# Side-chain replacements in a nanobody against a TusA-related sulfurtransferase

The starting design is a nanobody modelled against a TusA-related sulfurtransferase from Xanthomonadaceae, lying across a target helix and the neighbouring N-terminal strand. All structures and binding effects here come from computation, not experiment.

Target: MDEIKLDLRHLPAPEPLIRILEALEALAPGQSLRAITPCRQPLPLLEILDARACVYDLLDAEGGGGQIRIRHRDDGAGD

Starting design: QVQLQESGGGLEQPGGSLRLSCATSGVDFSYYRVGWYRQAPGKQRELVATFLSDGTTQYADFVEGRFTISRDNAKNTVYLQMNGLRPEDTAVYYCHAKEADLLKPNRDDYWGQGTQVTVSS

Predicted complex (target, then binder):
Amino acid sequence: MDEIKLDLRHLPAPEPLIRILEALEALAPGQSLRAITPCRQPLPLLEILDARACVYDLLDAEGGGGQIRIRHRDDGAGD
Amino acid sequence: QVQLQESGGGLEQPGGSLRLSCATSGVDFSYYRVGWYRQAPGKQRELVATFLSDGTTQYADFVEGRFTISRDNAKNTVYLQMNGLRPEDTAVYYCHAKEADLLKPNRDDYWGQGTQVTVSS
């Protein structure tokens, strides 16, 4: 299971959003992104992910921040 | 015309090390996301490591701390230091540079021709 980790806890808003979008573009098919964010629920990011048909899970992170796992939707997977 | 020049591949034993390089004179890598991808025969290409435009690095889980990506701005070169090599690291490794400005309508996208890494016992 191939996951790309990205620790963004040191960045002020809105930098984590920009870095996540940049990192998502770098993913190869079948890989997913796990980002550790300073904000628990990054609502502007979630709106963008919904518009791009990405699949994501919000996870708890230690230390009061957030963690999100994102991948591109696999159109053939749900047949 | 931009050409990415990859080097440093070769044959190595398990546990060995290689250092891959990706250089160009055609663009300034500091305005690009630069990364390494690999593709083994019969497999899909996968991201190994990338250097985001702000200097943030990210790695695939299978790297497990064994590889380090770095950039030398003076030489306009991105490196992948590969330690603890395993047979499953055998693949062609490609350098990829993508213009980082997400708002630009015509963003440059360049691939190298690849360098072979072979790890055998």
């Amino acid at each position: 299971m191939d996951e790309i980790k990205l620790d963004l806890r040191h960045l002020p808003a809105p930098e984590p959003l920009i870095r996540i979008l940049e990192a998502l573009e770098a993913l190869a098919p079948g890989q997913s992104l796990r980002a550790i964010t300073p904000c628990r629920q990054p609502l502007p990011l979630l709106e963008i992910l919904d518009a791009r048909a990405c699949v994501y899970d919000l996870l708890d992170a230690e230390g009061g921040g957030g963690q999100i796992r994102i991948r591109h939707r696999d159109d053939g997977a749900g047949d | 015309q931009v050409q990415l020049q990859e080097s440093g591949g070769g044959l190595e034993q398990p546990g060995g090390s290689l250092r891959l390089s990706c250089a160009t004179s055609g663009v300034d890598f500091s305005y690009y996301r630069v990364g390494w991808y690999r593709q083994a025969p019969g497999k899909q290409r996968e991201l190994v490591a990338t250097f985001l435009s702000d200097g943030t690095t990210q790695y695939a889980d299978f790297v497990e701390g064994r590889f380090t990506i770095s950039r030398d701005n003076a030489k306009n070169t991105v490196y992948l230091q590969m330690n603890g090599l395993r047979p499953e690291d055998t693949a062609v490794y490609y350098c990829h540079a993508k213009e980082a400005d997400l708002l630009k309508p015509n963003r440059d996208d360049y691939w190298g021709q690849g360098t072979q890494v072979t790890v055998s016992s």

Numbering is sequential along each chain, not by an antibody scheme. On the helix, binder Leu52 in CDR2 rests against target Arg19, Glu22 and Ala23, while Ser53 hydrogen-bonds to Glu22 and Asp54 forms a salt bridge with Arg19. Binder Arg33 (CDR1) and Arg107 (CDR3) pair with target Glu25. Along the strand, binder Tyr59 and Asp61 make backbone hydrogen bonds with target Lys5 and Glu3. Each mutant is made from the running best, initially this design, and compared with it.

## Leu52 to Pro

Replacing binder Leu52 with Pro is predicted to be very harmful. Leucine covers target Arg19, Glu22 and Ala23, whereas the mutant cannot be placed reliably. Proline offers less reach and restricts the backbone, which may distort CDR2.

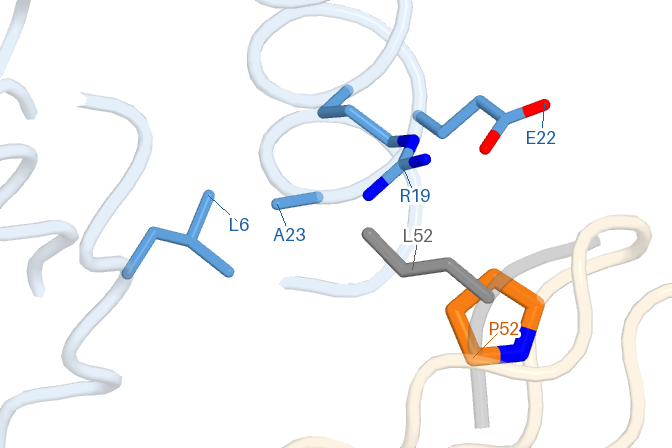
Leu52 to Pro near target Arg19, Glu22 and Ala23, with the old side chain gray, the new one orange and target residues blue. Throughout, dashed lines are the polar contacts of just the one model drawn; the text goes by what most predictions agree on, which may be fewer bonds.

## Asp54 to Tyr

With Tyr for Asp54 in CDR2, the binder underperforms in silico. The ring lies against target Glu15 and Arg19 and removes a like-charge pairing with Glu15, but the salt bridge to Arg19 disappears. That bridge appears to be worth more than the added surface.

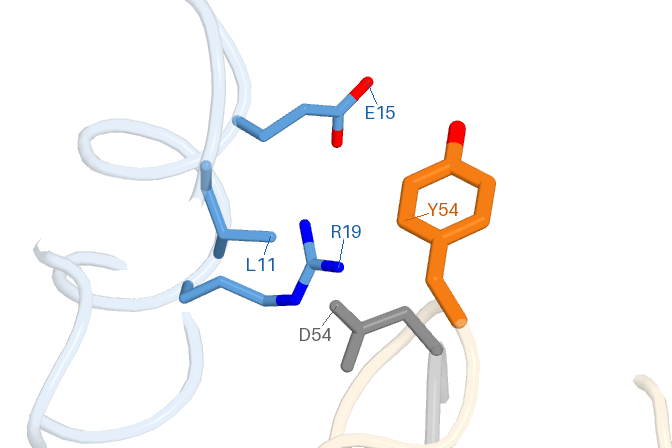
Asp54 to Tyr beside target Leu11, Glu15 and Arg19.

## Thr56 to Ile and Tyr59 to Phe

Replacing Thr56 with Ile and Tyr59 with Phe, both in CDR2, is predicted to be harmless but brings no gain. Threonine only grazes target Leu6 and Arg19; isoleucine settles against Leu11 and Arg19, while binder Leu52 loses target Ala23. Phe59 retains the bond to target Lys5, as expected of a backbone interaction.

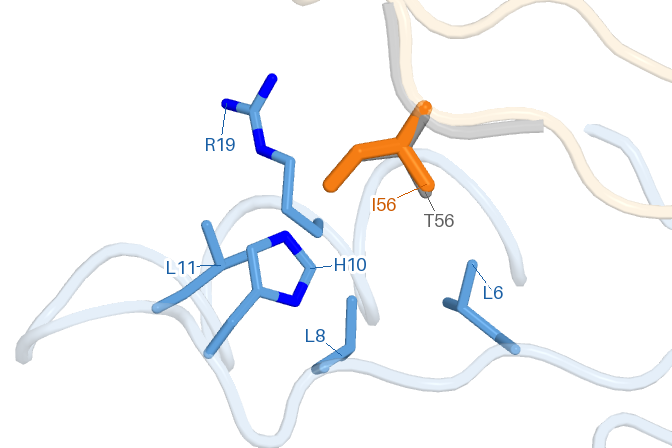
Thr56 to Ile near target Leu6, Leu11 and Arg19.

## Ser53 to Asp and Lys98 to Gly

The mutant combining Ser53 to Asp with Lys98 to Gly in CDR3 underperforms badly in silico. No dependable binding arrangement emerges. Aspartate brings negative charge to a position that hydrogen-bonded to target Glu22, and glycine removes the lysine lying against target Glu25. Either could be responsible.

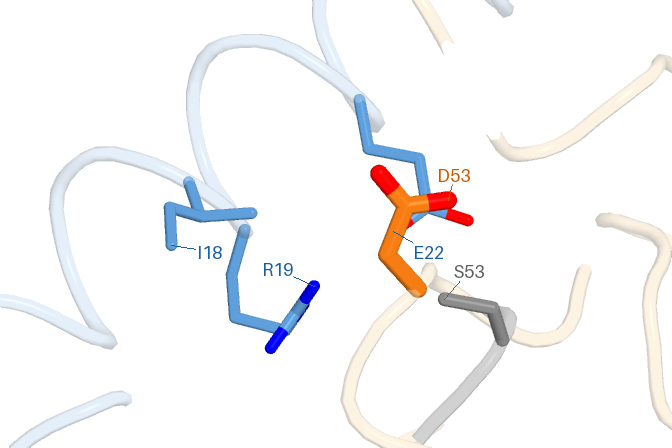
Ser53 to Asp, laid onto the earlier design's pose, near target Ile18, Arg19 and Glu22.

## Arg33 to Val and Leu52 to Arg

Together, Arg33 to Val and Leu52 to Arg are predicted to be very harmful. The binder's position becomes uncertain. Valine cannot form the salt bridge to target Glu25, and the new arginine may be repelled by target Arg19, but their effects cannot be separated.

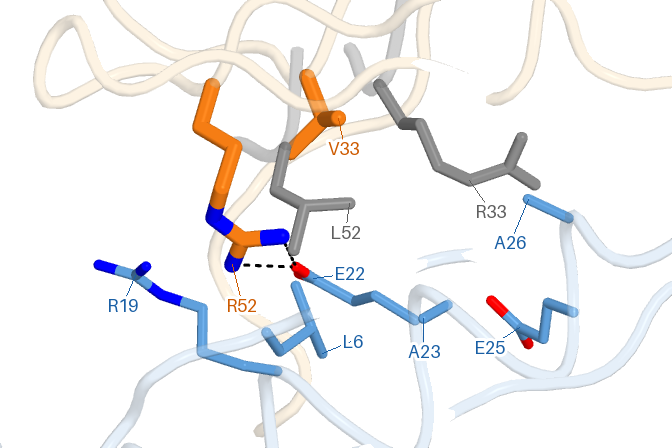
Leu52 to Arg and Arg33 to Val facing target Arg19, Glu22, Glu25 and Ala26.

## Ser53 to Asn

Ser53 to Asn, made alone, underperforms by a wide margin in silico. Serine's hydrogen bonds to target Glu22 give way to an unresolved interface. Asparagine can also donate hydrogen bonds, so its size or backbone preferences may be the difficulty.

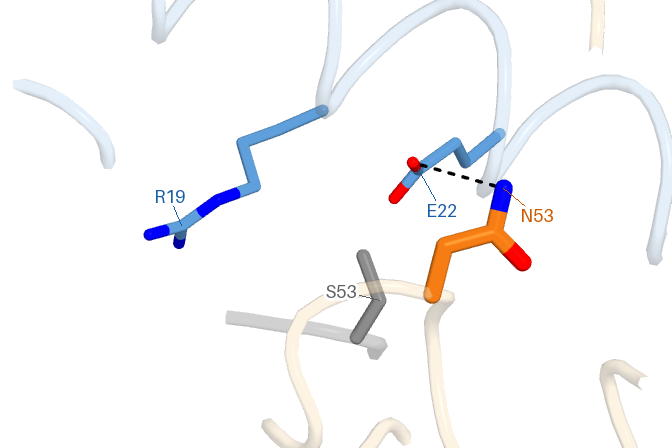
Ser53 to Asn beside target Arg19 and Glu22.

## Arg33 to Gly and Ala100 to Ser

Pairing Arg33 to Gly with Ala100 to Ser in CDR3 leaves the binder level with the running best in silico. Gly33 merely brushes target Glu22, giving up the Glu25 salt bridge and the Ala26 contact, and Ser100 loses alanine's faint touch on Glu22. The bridge seems dispensable, perhaps because binder Arg107 also pairs with Glu25.

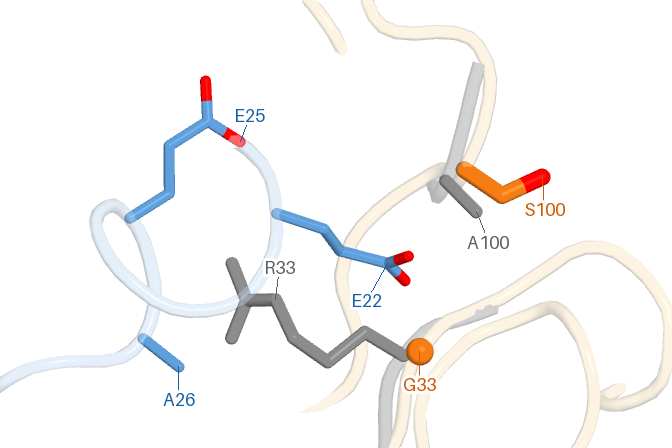
Arg33 to Gly and Ala100 to Ser near target Glu22, Glu25 and Ala26.

## Arg33 to Phe

Phe in place of Arg33 is predicted to be very harmful. Where arginine met target Glu22, Glu25 and Ala26, no reliable interface remains. Since the glycine mutant tolerates losing the charge, the rigid, bulky ring is the likelier cause.

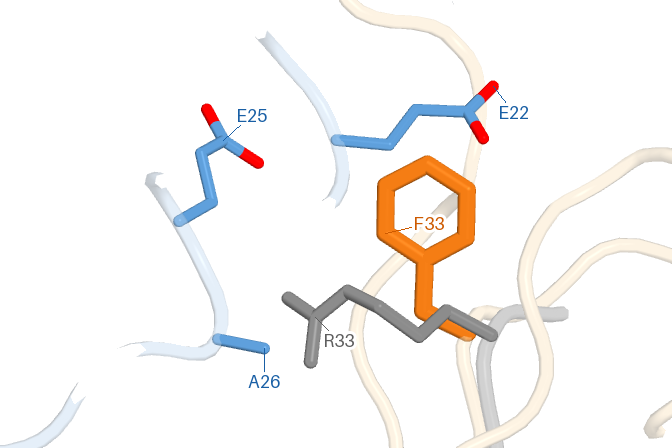
Arg33 to Phe facing target Glu22, Glu25 and Ala26.

## Arg33 to Leu

Arg33 to Leu is predicted to be harmless, with no clear benefit. Leucine stays against target Glu22 without the Glu25 salt bridge, and binder Ser53 gains a hydrogen bond to target Arg19. This again suggests that fit matters more than charge here. Arg33 stays in the running best.

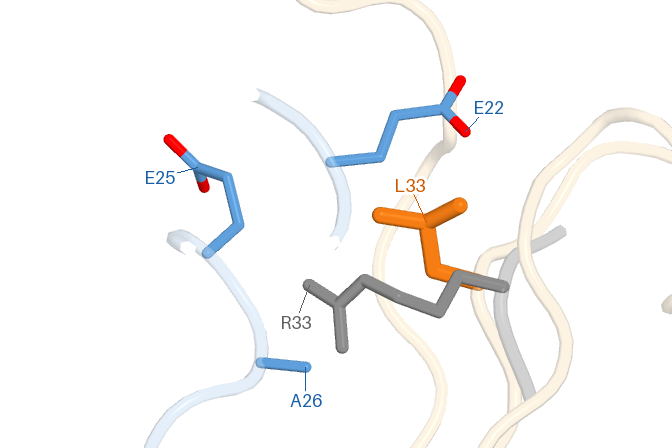
Arg33 to Leu facing target Glu22, Glu25 and Ala26.

## Leu52 to Tyr

The Leu52 to Tyr mutant outperforms the starting design in silico and becomes the running best. Tyrosine meets the same target residues, Arg19, Glu22 and Ala23, and its broad ring plausibly covers them more fully. Binder Gln58 gains contact with target Leu6. Binder Ser53 loses its hydrogen bonds to Glu22 and Arg33 its contact there, so these are apparently not essential.

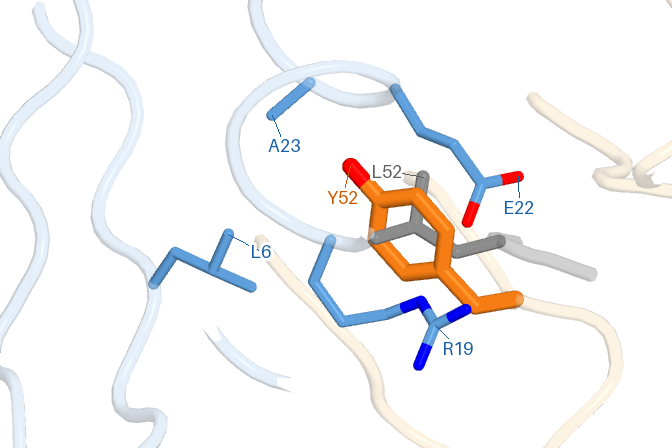
Leu52 to Tyr beside target Leu6, Arg19, Glu22 and Ala23.

## Gln58 to Val and Ala100 to His

On the Tyr52 design, Gln58 to Val in CDR2 with Ala100 to His is predicted to be harmful. Valine keeps target Ile4 but loses Leu6, and histidine, like alanine, only skims Glu22. The backbone bond from binder Tyr59 to target Lys5 also goes, hinting that the branched valine disturbs strand pairing, although histidine may contribute.

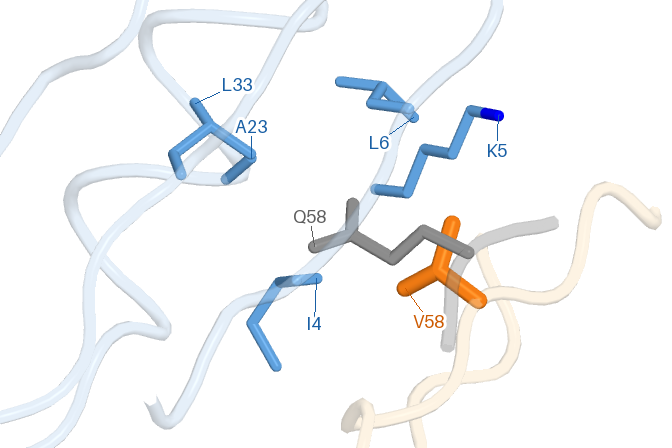
Gln58 to Val near target Ile4, Lys5 and Leu6.

## Lys98 to Leu

Replacing Lys98 with Leu underperforms severely in silico. Lysine lies against target Glu25, which leucine hardly reaches, and binder Leu102 loses target Leu21. New hydrogen bonds from binder Arg33 to the target Glu22 backbone and from Thr56 to target Arg19 do not compensate. A long, positive side chain probably suits this acidic spot.

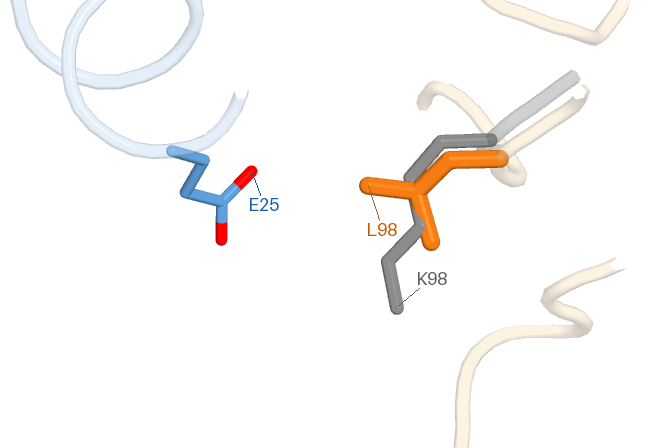
Lys98 to Leu beside target Glu25.

## Gln58 to Trp and Leu102 to His

Gln58 to Trp, combined with Leu102 to His in CDR3, is predicted to be very harmful. The mutant has no well-defined placement. Tryptophan may crowd target Ile4 and Leu6, where glutamine sat, while histidine brings polarity to leucine's contact with target Ile18, Leu21 and Glu22. Neither replacement is isolated.

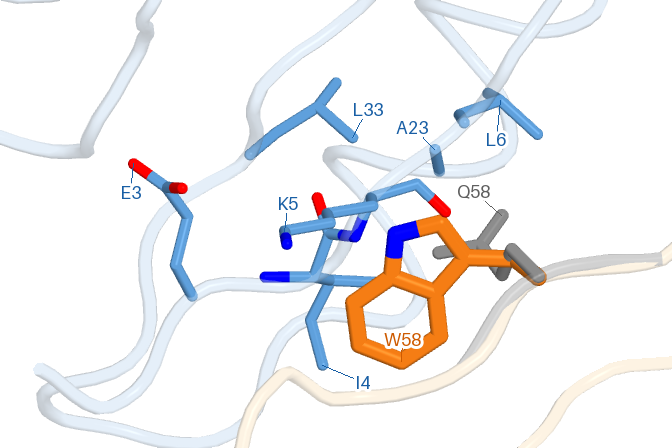
Gln58 to Trp, laid onto the earlier design's pose, near target Ile4, Leu6 and Ala23.

## Lys98 to His

With His at position 98 instead of Lys, the binder underperforms in silico. Histidine preserves contact with target Glu25 but is shorter and mostly uncharged. That would fit a penalty milder than leucine's, where the contact is nearly lost as well.

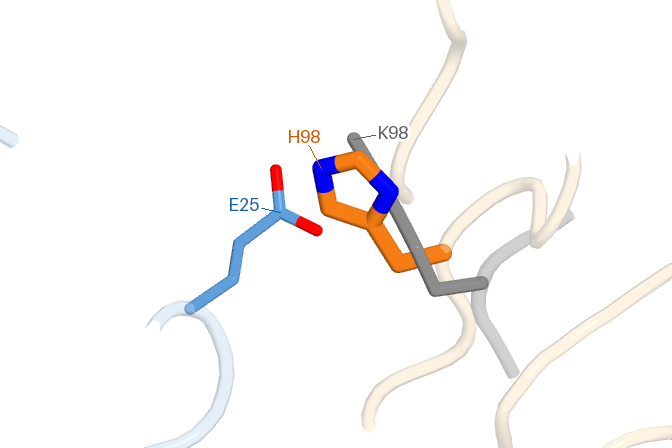
Lys98 to His beside target Glu25.

## Arg33 to Phe and Lys98 to Arg

A very harmful effect is predicted for Arg33 to Phe together with Lys98 to Arg. Both original residues engage target Glu25, and the mutant finds no trustworthy arrangement. Phe33 alone had the same effect on the starting design, so little can be concluded about Arg98, which keeps the positive charge.

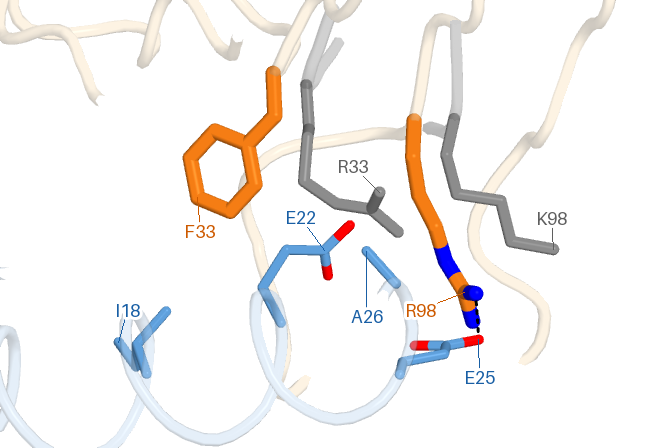
Arg33 to Phe and Lys98 to Arg near target Glu22, Glu25 and Ala26.

## Asn106 to Asp

Asn106 to Asp in CDR3 makes no appreciable difference in silico. Neither residue holds a lasting contact with the target, which probably explains why the added charge is tolerated. The replacement is not carried forward.

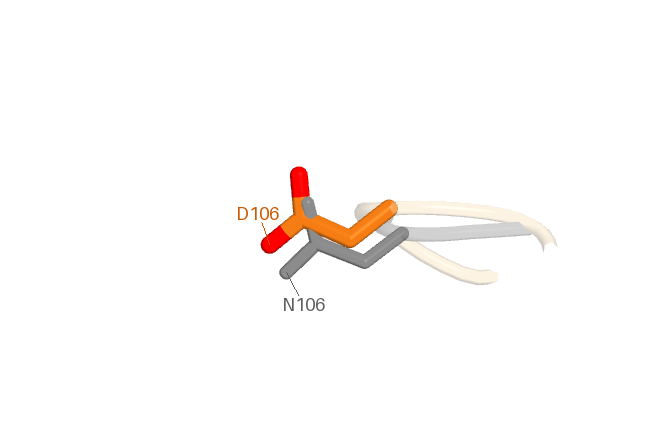
Asn106 to Asp, with no target residue close enough to be drawn.

## Gln58 to Gly and Tyr59 to Ser

The mutant carrying Gln58 to Gly and Tyr59 to Ser greatly outperforms the running best in silico and takes its place. Glutamine's contacts with target Ile4 and Leu6 shrink to a light touch along Ile4, Lys5 and Leu6. Ser59 keeps the backbone bond to Lys5, and binder Thr56 now rests against target Arg19. Less bulk may let CDR2 settle along the strand, though the credit belongs to the pair.

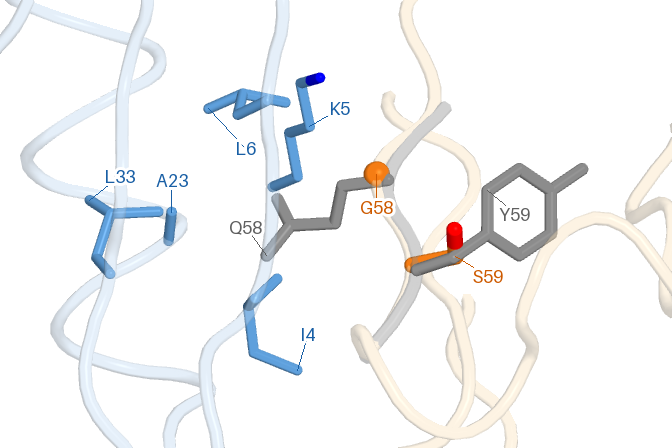
Gln58 to Gly and Tyr59 to Ser along target Ile4, Lys5 and Leu6.

## Ser30 to Asp and Gly58 to Leu

Introducing Ser30 to Asp in CDR1 and Gly58 to Leu is predicted to be very harmful. Position 30 stays clear of the target, while leucine presses against target Ile4, Leu6 and Ala23, where glycine had little contact. Binder Tyr52 gains a bond to the target Arg19 backbone but loses Ala23, and binder Arg33 and Asp54 lie less snugly against Glu25 and Arg19. Leucine may wedge the surfaces apart, although an effect of Asp30 is not excluded.

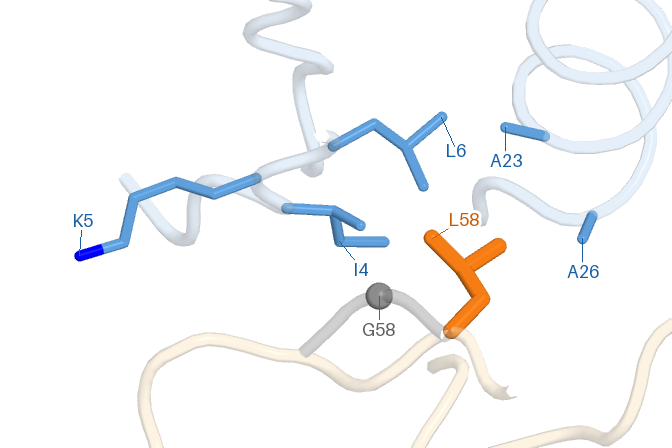
Gly58 to Leu near target Ile4, Leu6 and Ala23.

## Tyr52 to Leu and Thr56 to Arg

Returning Tyr52 to Leu while replacing Thr56 with Arg underperforms in silico. Leucine touches the same target residues as tyrosine: Leu6, Arg19, Glu22 and Ala23. Arg56 leaves target Arg19 for Leu11 and a hydrogen bond to the Asp7 backbone. At target Glu22, binder Arg33 and Ser53 gain bonds while Leu102 loses contact. The result agrees with the earlier preference for tyrosine, but Arg56 may share the cost.

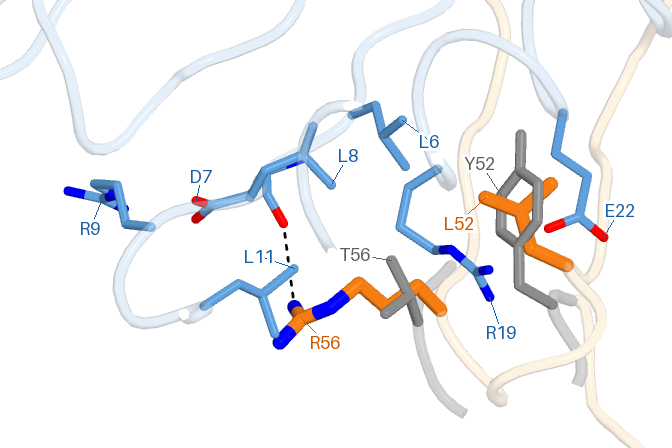
Tyr52 to Leu and Thr56 to Arg near target Leu6, Asp7, Leu11, Arg19 and Glu22.

## Final design and the target's preferences

The best design overall carries Leu52 to Tyr, Gln58 to Gly and Tyr59 to Ser. It far outperforms the starting design in silico, and its interface is predicted with confidence.

Final design: QVQLQESGGGLEQPGGSLRLSCATSGVDFSYYRVGWYRQAPGKQRELVATFYSDGTTGSADFVEGRFTISRDNAKNTVYLQMNGLRPEDTAVYYCHAKEADLLKPNRDDYWGQGTQVTVSS

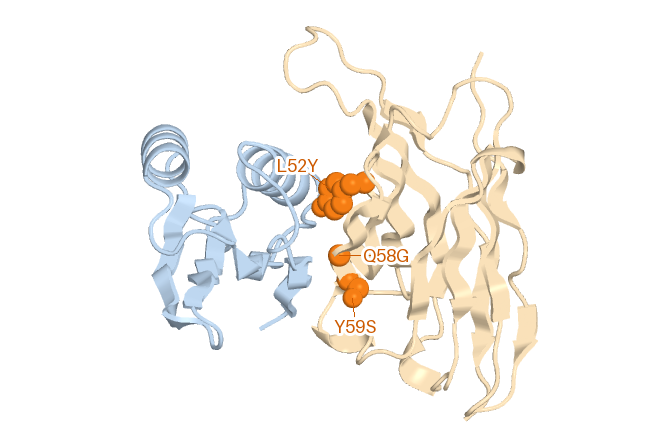
The final complex, with the target pale blue, the binder pale orange and side chains that differ from the start as orange spheres.

On the target helix, the predictions favor tyrosine at binder position 52, covering Arg19, Glu22 and Ala23, with a small serine at 53 and an aspartate at 54 to pair with Arg19. Target Glu25 is best met by lysine at binder position 98, alongside Arg33 and Arg107, although position 33 also tolerates leucine or glycine. Binder Leu102 supplies a nonpolar contact with target Leu21.

Along the target strand, they favor the small Gly58 and Ser59 as a pair, with backbone bonds from binder positions 59 and 61 to target Lys5 and Glu3. Framework Tyr37 and Leu47 complete the interface around target Ala26 and Ile4, but are not varied here.

The predictions argue against Phe33, Pro52, Asn53, Tyr54, and Leu or His at 98 in the binder. Branched or bulky residues at 58 also look unfavorable, though they are seen only in double mutants.